Engineer: The surface our binder covers is a patch of strands and adjoining loops on a bacterial mannose-6-phosphate isomerase of the cupin superfamily.

The target is: MQFIDASSFSAERPWGALDVAEIDNASIRLHWTDEPYVWHINDGPEVFVVLDGTIDMHYRSEGNERVELLTPGRICYAESGDEHVAHPAPEARILVIERKGSI

The starting minibinder, 91 residues long, is: GEEELFEAAKKLAKQAADALKNDDAEEMERLYEPLEAAVNAYKNVAPSSPLQLYVNEALFLLVNAIDARKLGDESDYKYYARKQIKVAKKL

A model of the two together, with the target as the first chain:
Amino acid sequence: MQFIDASSFSAERPWGALDVAEIDNASIRLHWTDEPYVWHINDGPEVFVVLDGTIDMHYRSEGNERVELLTPGRICYAESGDEHVAHPAPEARILVIERKGSI
Amino acid sequence: GEEELFEAAKKLAKQAADALKNDDAEEMERLYEPLEAAVNAYKNVAPSSPLQLYVNEALFLLVNAIDARKLGDESDYKYYARKQIKVAKKL
């Protein structure tokens, strides 16, 4: 049995991660970040779970930029073609679940 | 023009993918500055283009792969390298 405390995880670089598990064809990674990602277009389904800190999730809907605040316990599901960028405010621990080899 | 700037960024992003496939650290380091310049030049003329988002992410992933490699973080290196290679394939 392994137990992980997400609130105490940090990495040497923004978006650095701990590999939690691989289940069939899904990877599960715990990321820490204090810097934004870049605008990204998904090539498949992806689940973001904020476990600690906050994320301002910027995304495009019908050609408009929108922002959704993600606090601990909130979940974001992105699909193929979704365009988004996560901004920590000021830092966050995020569980990311996606197909192995997804962008 | 816009097409020429995209082709320059695309070429460099694919060269970066090849360097990552070959674990060629010297080539990764050499490609960072030219790729950054090409991406920024394209972004200036096509800030809303989906192609701009792809080449910019290819740069971001290269930088993160380089830094993970320098830290000896094999897991993050493989993660960023695989993503960079896949982004370059979409170009």
């Amino acid at each position: 049995m392994q137990f992980i405390d997400a609130s105490s995880f940090s990495a040497e670089r923004p978006w650095g991660a701990l590999d939690v598990a691989e289940i069939d064809n899904a990877s599960i990674r715990l990321h820490w970040t204090d810097e934004p990602y870049v605008w990204h277009i998904n090539d498949g389904p992806e689940v973001f779970v904020v476990l600690d800190g906050t994320i301002d999730m910027h995304y495009r809907s019908e050609g408009n930029e929108r922002v959704e605040l993600l606090t601990p316990g909130r979940i974001c599901y992105a699909e193929s073609g979704d365009e988004h960028v996560a901004h920590p405010a000021p830092e966050a621990r995020i569980l990311v679940i996606e197909r192995k080899g997804s962008i | 023009g816009e097409e020429e700037l995209f082709e320059a960024a695309k070429k460099l992003a694919k060269q970066a993918a090849d360097a990552l496939k070959n674990d060629d650290a010297e080539e990764m380091e050499r490609l960072y500055e030219p790729l950054e310049a090409a991406v920024n030049a394209y972004k200036n003329v096509a800030p809303s283009s989906p192609l701009q988002l792809y080449v910019n992410e290819a740069l971001f992933l290269l930088v993160n792969a380089i830094d993970a490699r320098k830290l000896g973080d094999e897991s993050d290196y493989k993660y960023y390298a695989r993503k960079q290679i896949k982004v370059a394939k979409k170009l």

Analyst: Its third and fourth helices face that patch. Every structure and binding effect we discuss is computed, not measured.

Engineer: Take L53M with E57R, in helix 3. Leu53 rests against target Trp39, Ile41 and Glu83, while Glu57 hydrogen-bonds to target Tyr37 and His40. Would this mutant outcompete the parent sequence, our best so far?

Analyst: No, it is predicted to lose. Met53 keeps the same neighbours; Arg57 reaches target Ile103 but drops the His40 bond. The charge reversal may be responsible, though the swaps aren't separated.

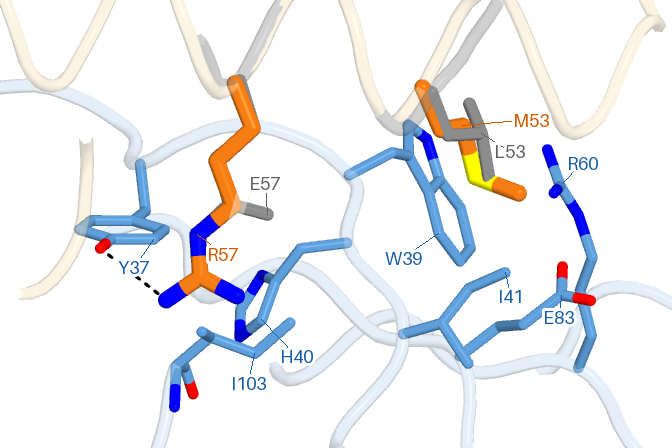
L53M and E57R near target Tyr37, Trp39, His40 and Ile41, with old side chains gray, new ones orange and target residues blue. In every panel, a dashed line is a polar contact in that particular model; the text counts only contacts that most of the models share.

Engineer: Binder Tyr54 touches target Ile41, and Phe60 lies against target Tyr37 and Val38. What does Y54N with F60Y do?

Analyst: It impairs predicted binding. Tyr60 keeps both partners, while Asn54 has no stable contact. Either the shorter side chain or the added hydroxyl could be costly.

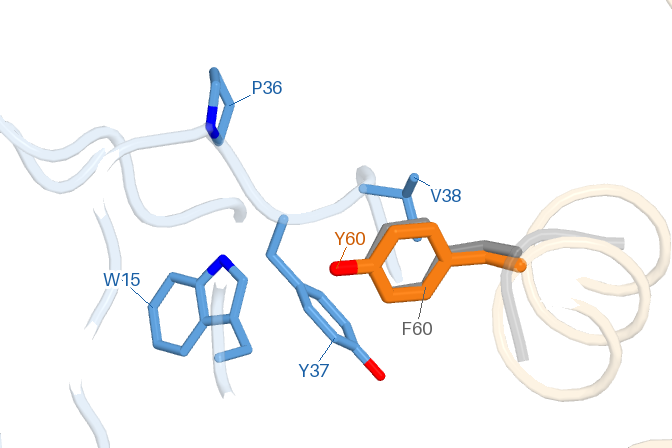
F60Y beside target Tyr37 and Val38.

Engineer: In helix 4, Asp76 forms a salt bridge with target Arg29 and bonds to the backbone of target Ala17. What is the impact of D76T?

Analyst: Computed binding strength falls sharply. Thr76 only touches target Gly16, and binder Ser75 loses its hydrogen bonds too. The carboxylate probably anchors a polar network that neutral threonine cannot sustain.

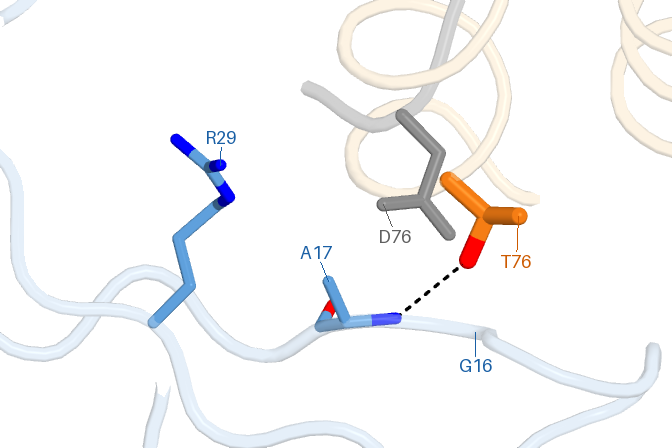
D76T with target Gly16, Ala17 and Arg29.

Engineer: Ser75 bonds to target Asp19 and Arg29. How does S75R stack up, combined with F60Y at the ring touching target Tyr37 and Val38?

Analyst: Behind the parent sequence, as modelled. Tyr60 keeps its neighbours, but Arg75 trades both bonds for contact with target Ala17, and binder Asp76 loses its salt bridge. Arginine may crowd that network, though its share is uncertain.

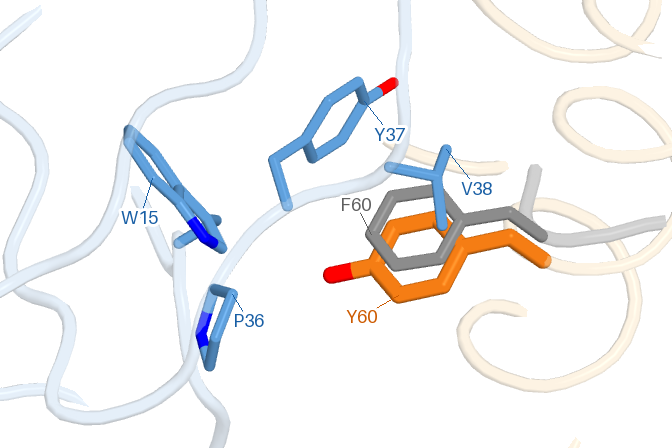
F60Y among target Trp15, Pro36, Tyr37 and Val38.

Engineer: Leu53 sits against target Trp39, Ile41 and Glu83, while binder Leu61 only grazes target Tyr37. Does L53F with L61F damage binding?

Analyst: It does; predicted binding suffers badly. Phe53 retains those partners and Phe61 reaches target Ile103, but binder Glu57 loses its hold on target Tyr37 and Val38. Two added rings may shift how the helix sits.

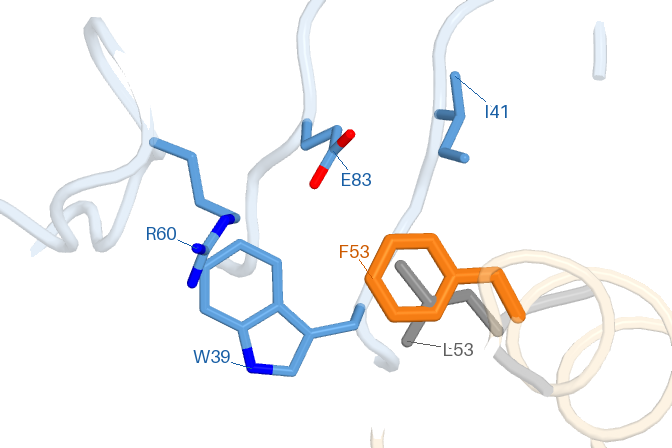
L53F near target Trp39, Ile41 and Glu83.

Engineer: F60G removes the ring lying on target Tyr37 and Val38. A gain or a loss, in your view?

Analyst: Seemingly a large loss. The prediction yields no reliable bound arrangement, so I can't describe contacts. Glycine presumably sacrifices hydrophobic packing and may loosen the helix.

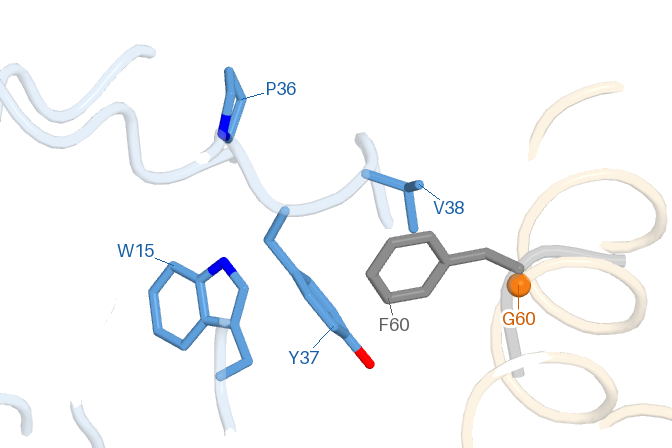
F60G beside target Tyr37 and Val38.

Engineer: Tyr80, in helix 4, hydrogen-bonds to the backbone of target Trp15. Would Y80F outcompete the parent sequence?

Analyst: Yes, it is predicted to, and Y80F carries forward. Phe80 packs against Trp15, and binder Asp76 adds contact with target Gly16. This spot seems to reward a nonpolar ring more than a hydroxyl, which must shed water to bond.

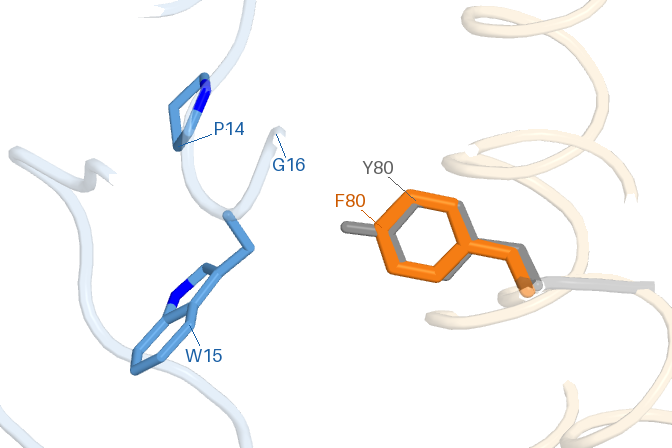
Y80F with target Pro14, Trp15 and Gly16.

Engineer: Binder Asn40, in helix 2, has no lasting contact with the target. What does N40E do?

Analyst: It leaves expected binding about unchanged. Glu40 makes no lasting contact either, which is probably why. The swap isn't kept.

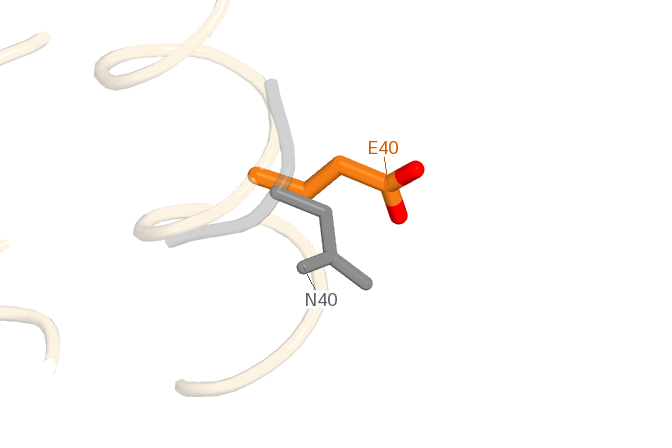
N40E, with no target residue near enough to draw.

Engineer: Binder Asp67 forms a salt bridge with target Arg13, and Phe80 rests on target Trp15. What is the impact of D67A with F80L?

Analyst: Predicted binding strength decreases. Both new side chains merely brush Arg13. The charge pair and the ring packing vanish together, so either could matter.

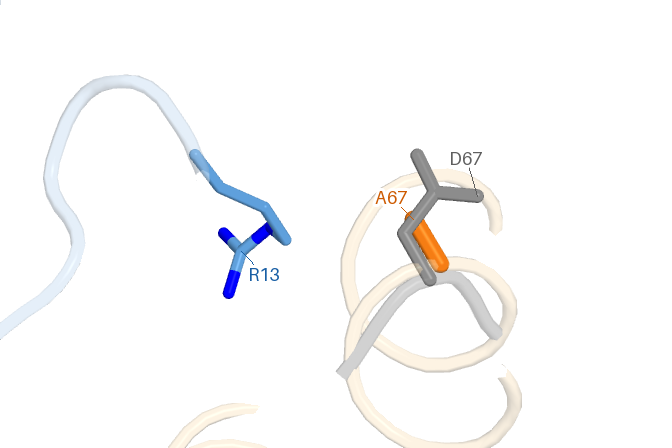
D67A beside target Arg13.

Engineer: Back to Ser75 and its bonds to target Asp19 and Arg29. How does S75H compare with the parent sequence?

Analyst: Far behind it in the predictions. His75 keeps only the Asp19 bond, and binder Asp76 loses its bridge to Arg29, as in the S75R mutant. A small polar side chain seems to fit here best.

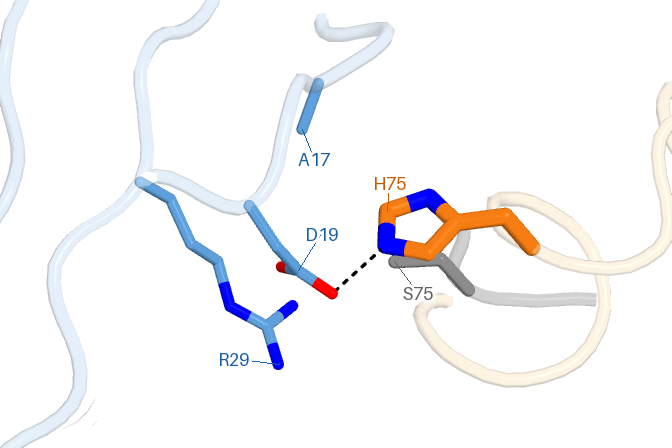
S75H with target Ala17, Asp19 and Arg29.

Engineer: Leu71, in helix 3, leans on target Glu12 and Arg13. Does L71V damage binding?

Analyst: It does; modelled binding suffers. Val71 hardly reaches Arg13, so valine is probably too short to cover this loop.

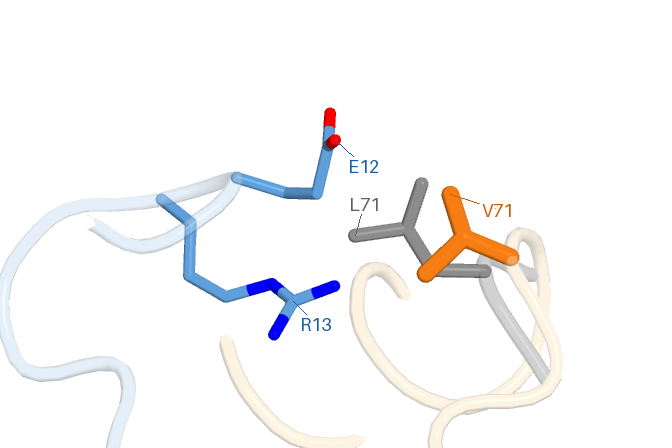
L71V near target Glu12 and Arg13.

Engineer: What about F60Y alone, where phenylalanine meets target Tyr37 and Val38? Gain or loss?

Analyst: A predicted loss. Tyr60 keeps both partners, so the contacts don't explain it. This swap may also contribute to the losses in both earlier mutants containing it.

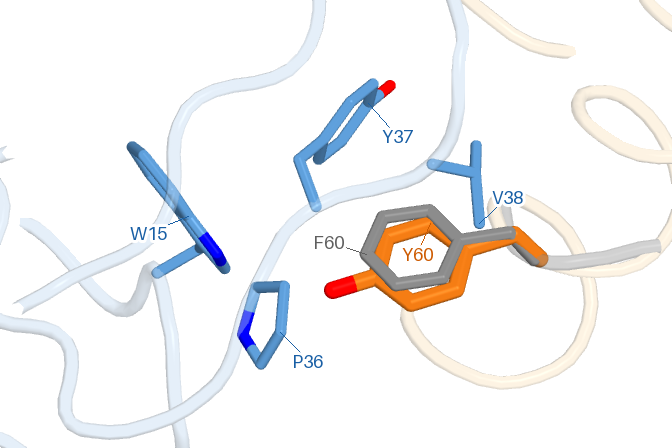
F60Y with target Trp15, Pro36, Tyr37 and Val38.

Engineer: Glu57 bonds to target Tyr37 and His40, and Asp67 pairs with target Arg13. Would E57R with D67V outcompete the parent sequence?

Analyst: No, it is expected to lose. Arg57 again gives up the His40 bond and reaches target Ile103, while Val67 touches Arg13 without a salt bridge. Removing either acid could be the cause.

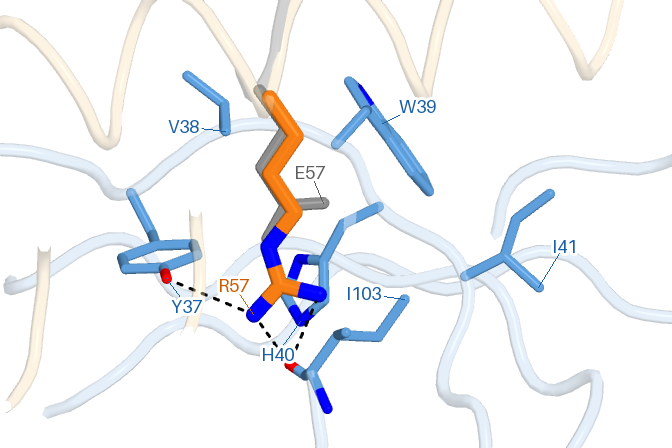
E57R near target Tyr37, Val38, His40 and Ile103.

Engineer: Tyr54 touches target Ile41, while Ala58, also in helix 3, has no consistent partner. What does Y54R with A58G do?

Analyst: It enhances predicted binding, and both swaps join the parent sequence. Arg54 hydrogen-bonds to the backbone of Ile41, and Gly58 has no steady contact. Binder Pro50, Arg82 and Lys83 gain contacts with target Ile41, Lys100 and Gly101 respectively, although binder Glu57 and Asn64 lose their hydrogen bonds. The helices may settle differently, but neither swap can take sole credit.

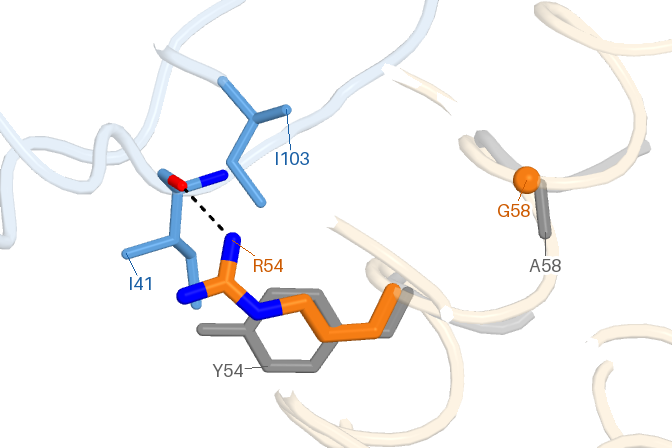
Y54R and A58G with target Ile41 and Ile103.

Engineer: Arg54 now holds that backbone, and Lys86, in helix 4, forms a salt bridge with target Asp43 and touches target Ile103. What is the impact of R54P with K86H?

Analyst: Computed binding strength decreases. Pro54 loses Ile41, and His86 keeps Ile103 but offers Asp43 only a hydrogen bond. The lost backbone bond, the lost charge pair or proline's strain on the helix could each contribute.

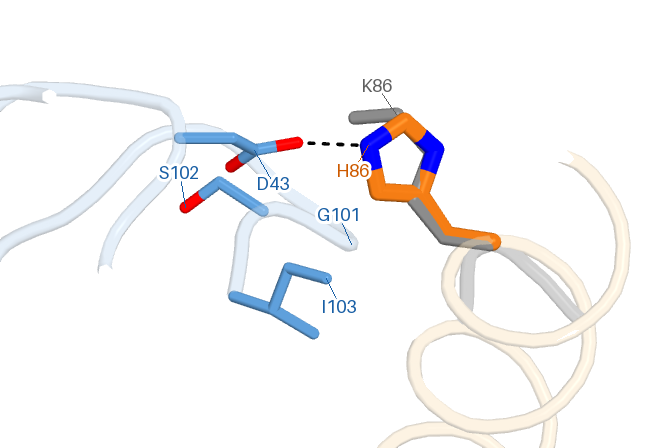
K86H near target Asp43 and Ile103.

Engineer: Binder Tyr79 lies against target Arg29 and His31, hydrogen-bonding to the latter. How does Y79H stack up?

Analyst: Behind the parent sequence on predicted binding. His79 touches and bonds to Arg29 but loses His31. The smaller ring probably cannot span both.

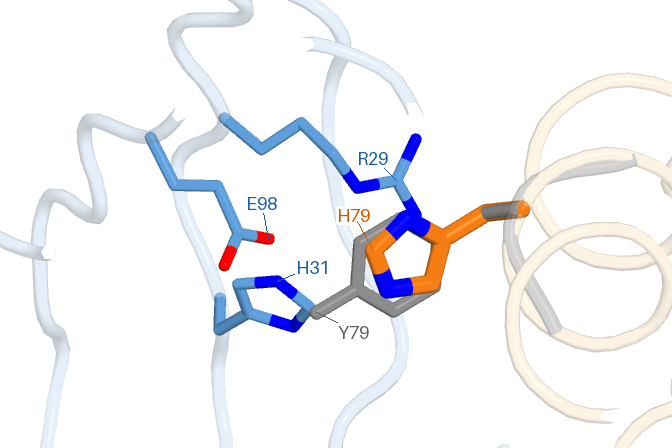
Y79H with target Arg29, His31 and Glu98.

Engineer: Which design ranks highest overall?

Analyst: The one carrying Y54R, A58G and Y80F, with a confidently modelled interface and far better predicted binding than the start.

Its sequence is: GEEELFEAAKKLAKQAADALKNDDAEEMERLYEPLEAAVNAYKNVAPSSPLQLRVNEGLFLLVNAIDARKLGDESDYKYFARKQIKVAKKL

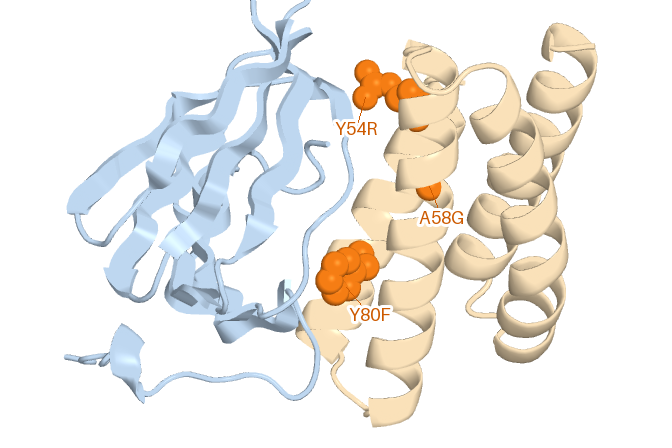
The final complex, with the target pale blue, the binder pale orange and the changes Y54R, A58G and Y80F as orange spheres.

Engineer: So what does this target want from a binder?

Analyst: On helix 4, the predictions favor small, polar Ser75 and acidic Asp76 around target Arg29, Tyr79 reaching target His31, and a nonpolar ring at 80 against target Trp15. On helix 3, they favor Phe60 over target Tyr37 and Val38, and leucine's reach at 71.

Paired swaps give less certain support to binder Leu53, Arg54 with Gly58, acids at 57 and 67, and Lys86 opposite target Asp43. The predictions argue against bulk at 75, losing the charge at 76, hydroxyls on the rings at 60 and 80, shorter side chains at 60, 71 and 79, and rings at 53 and 61 together.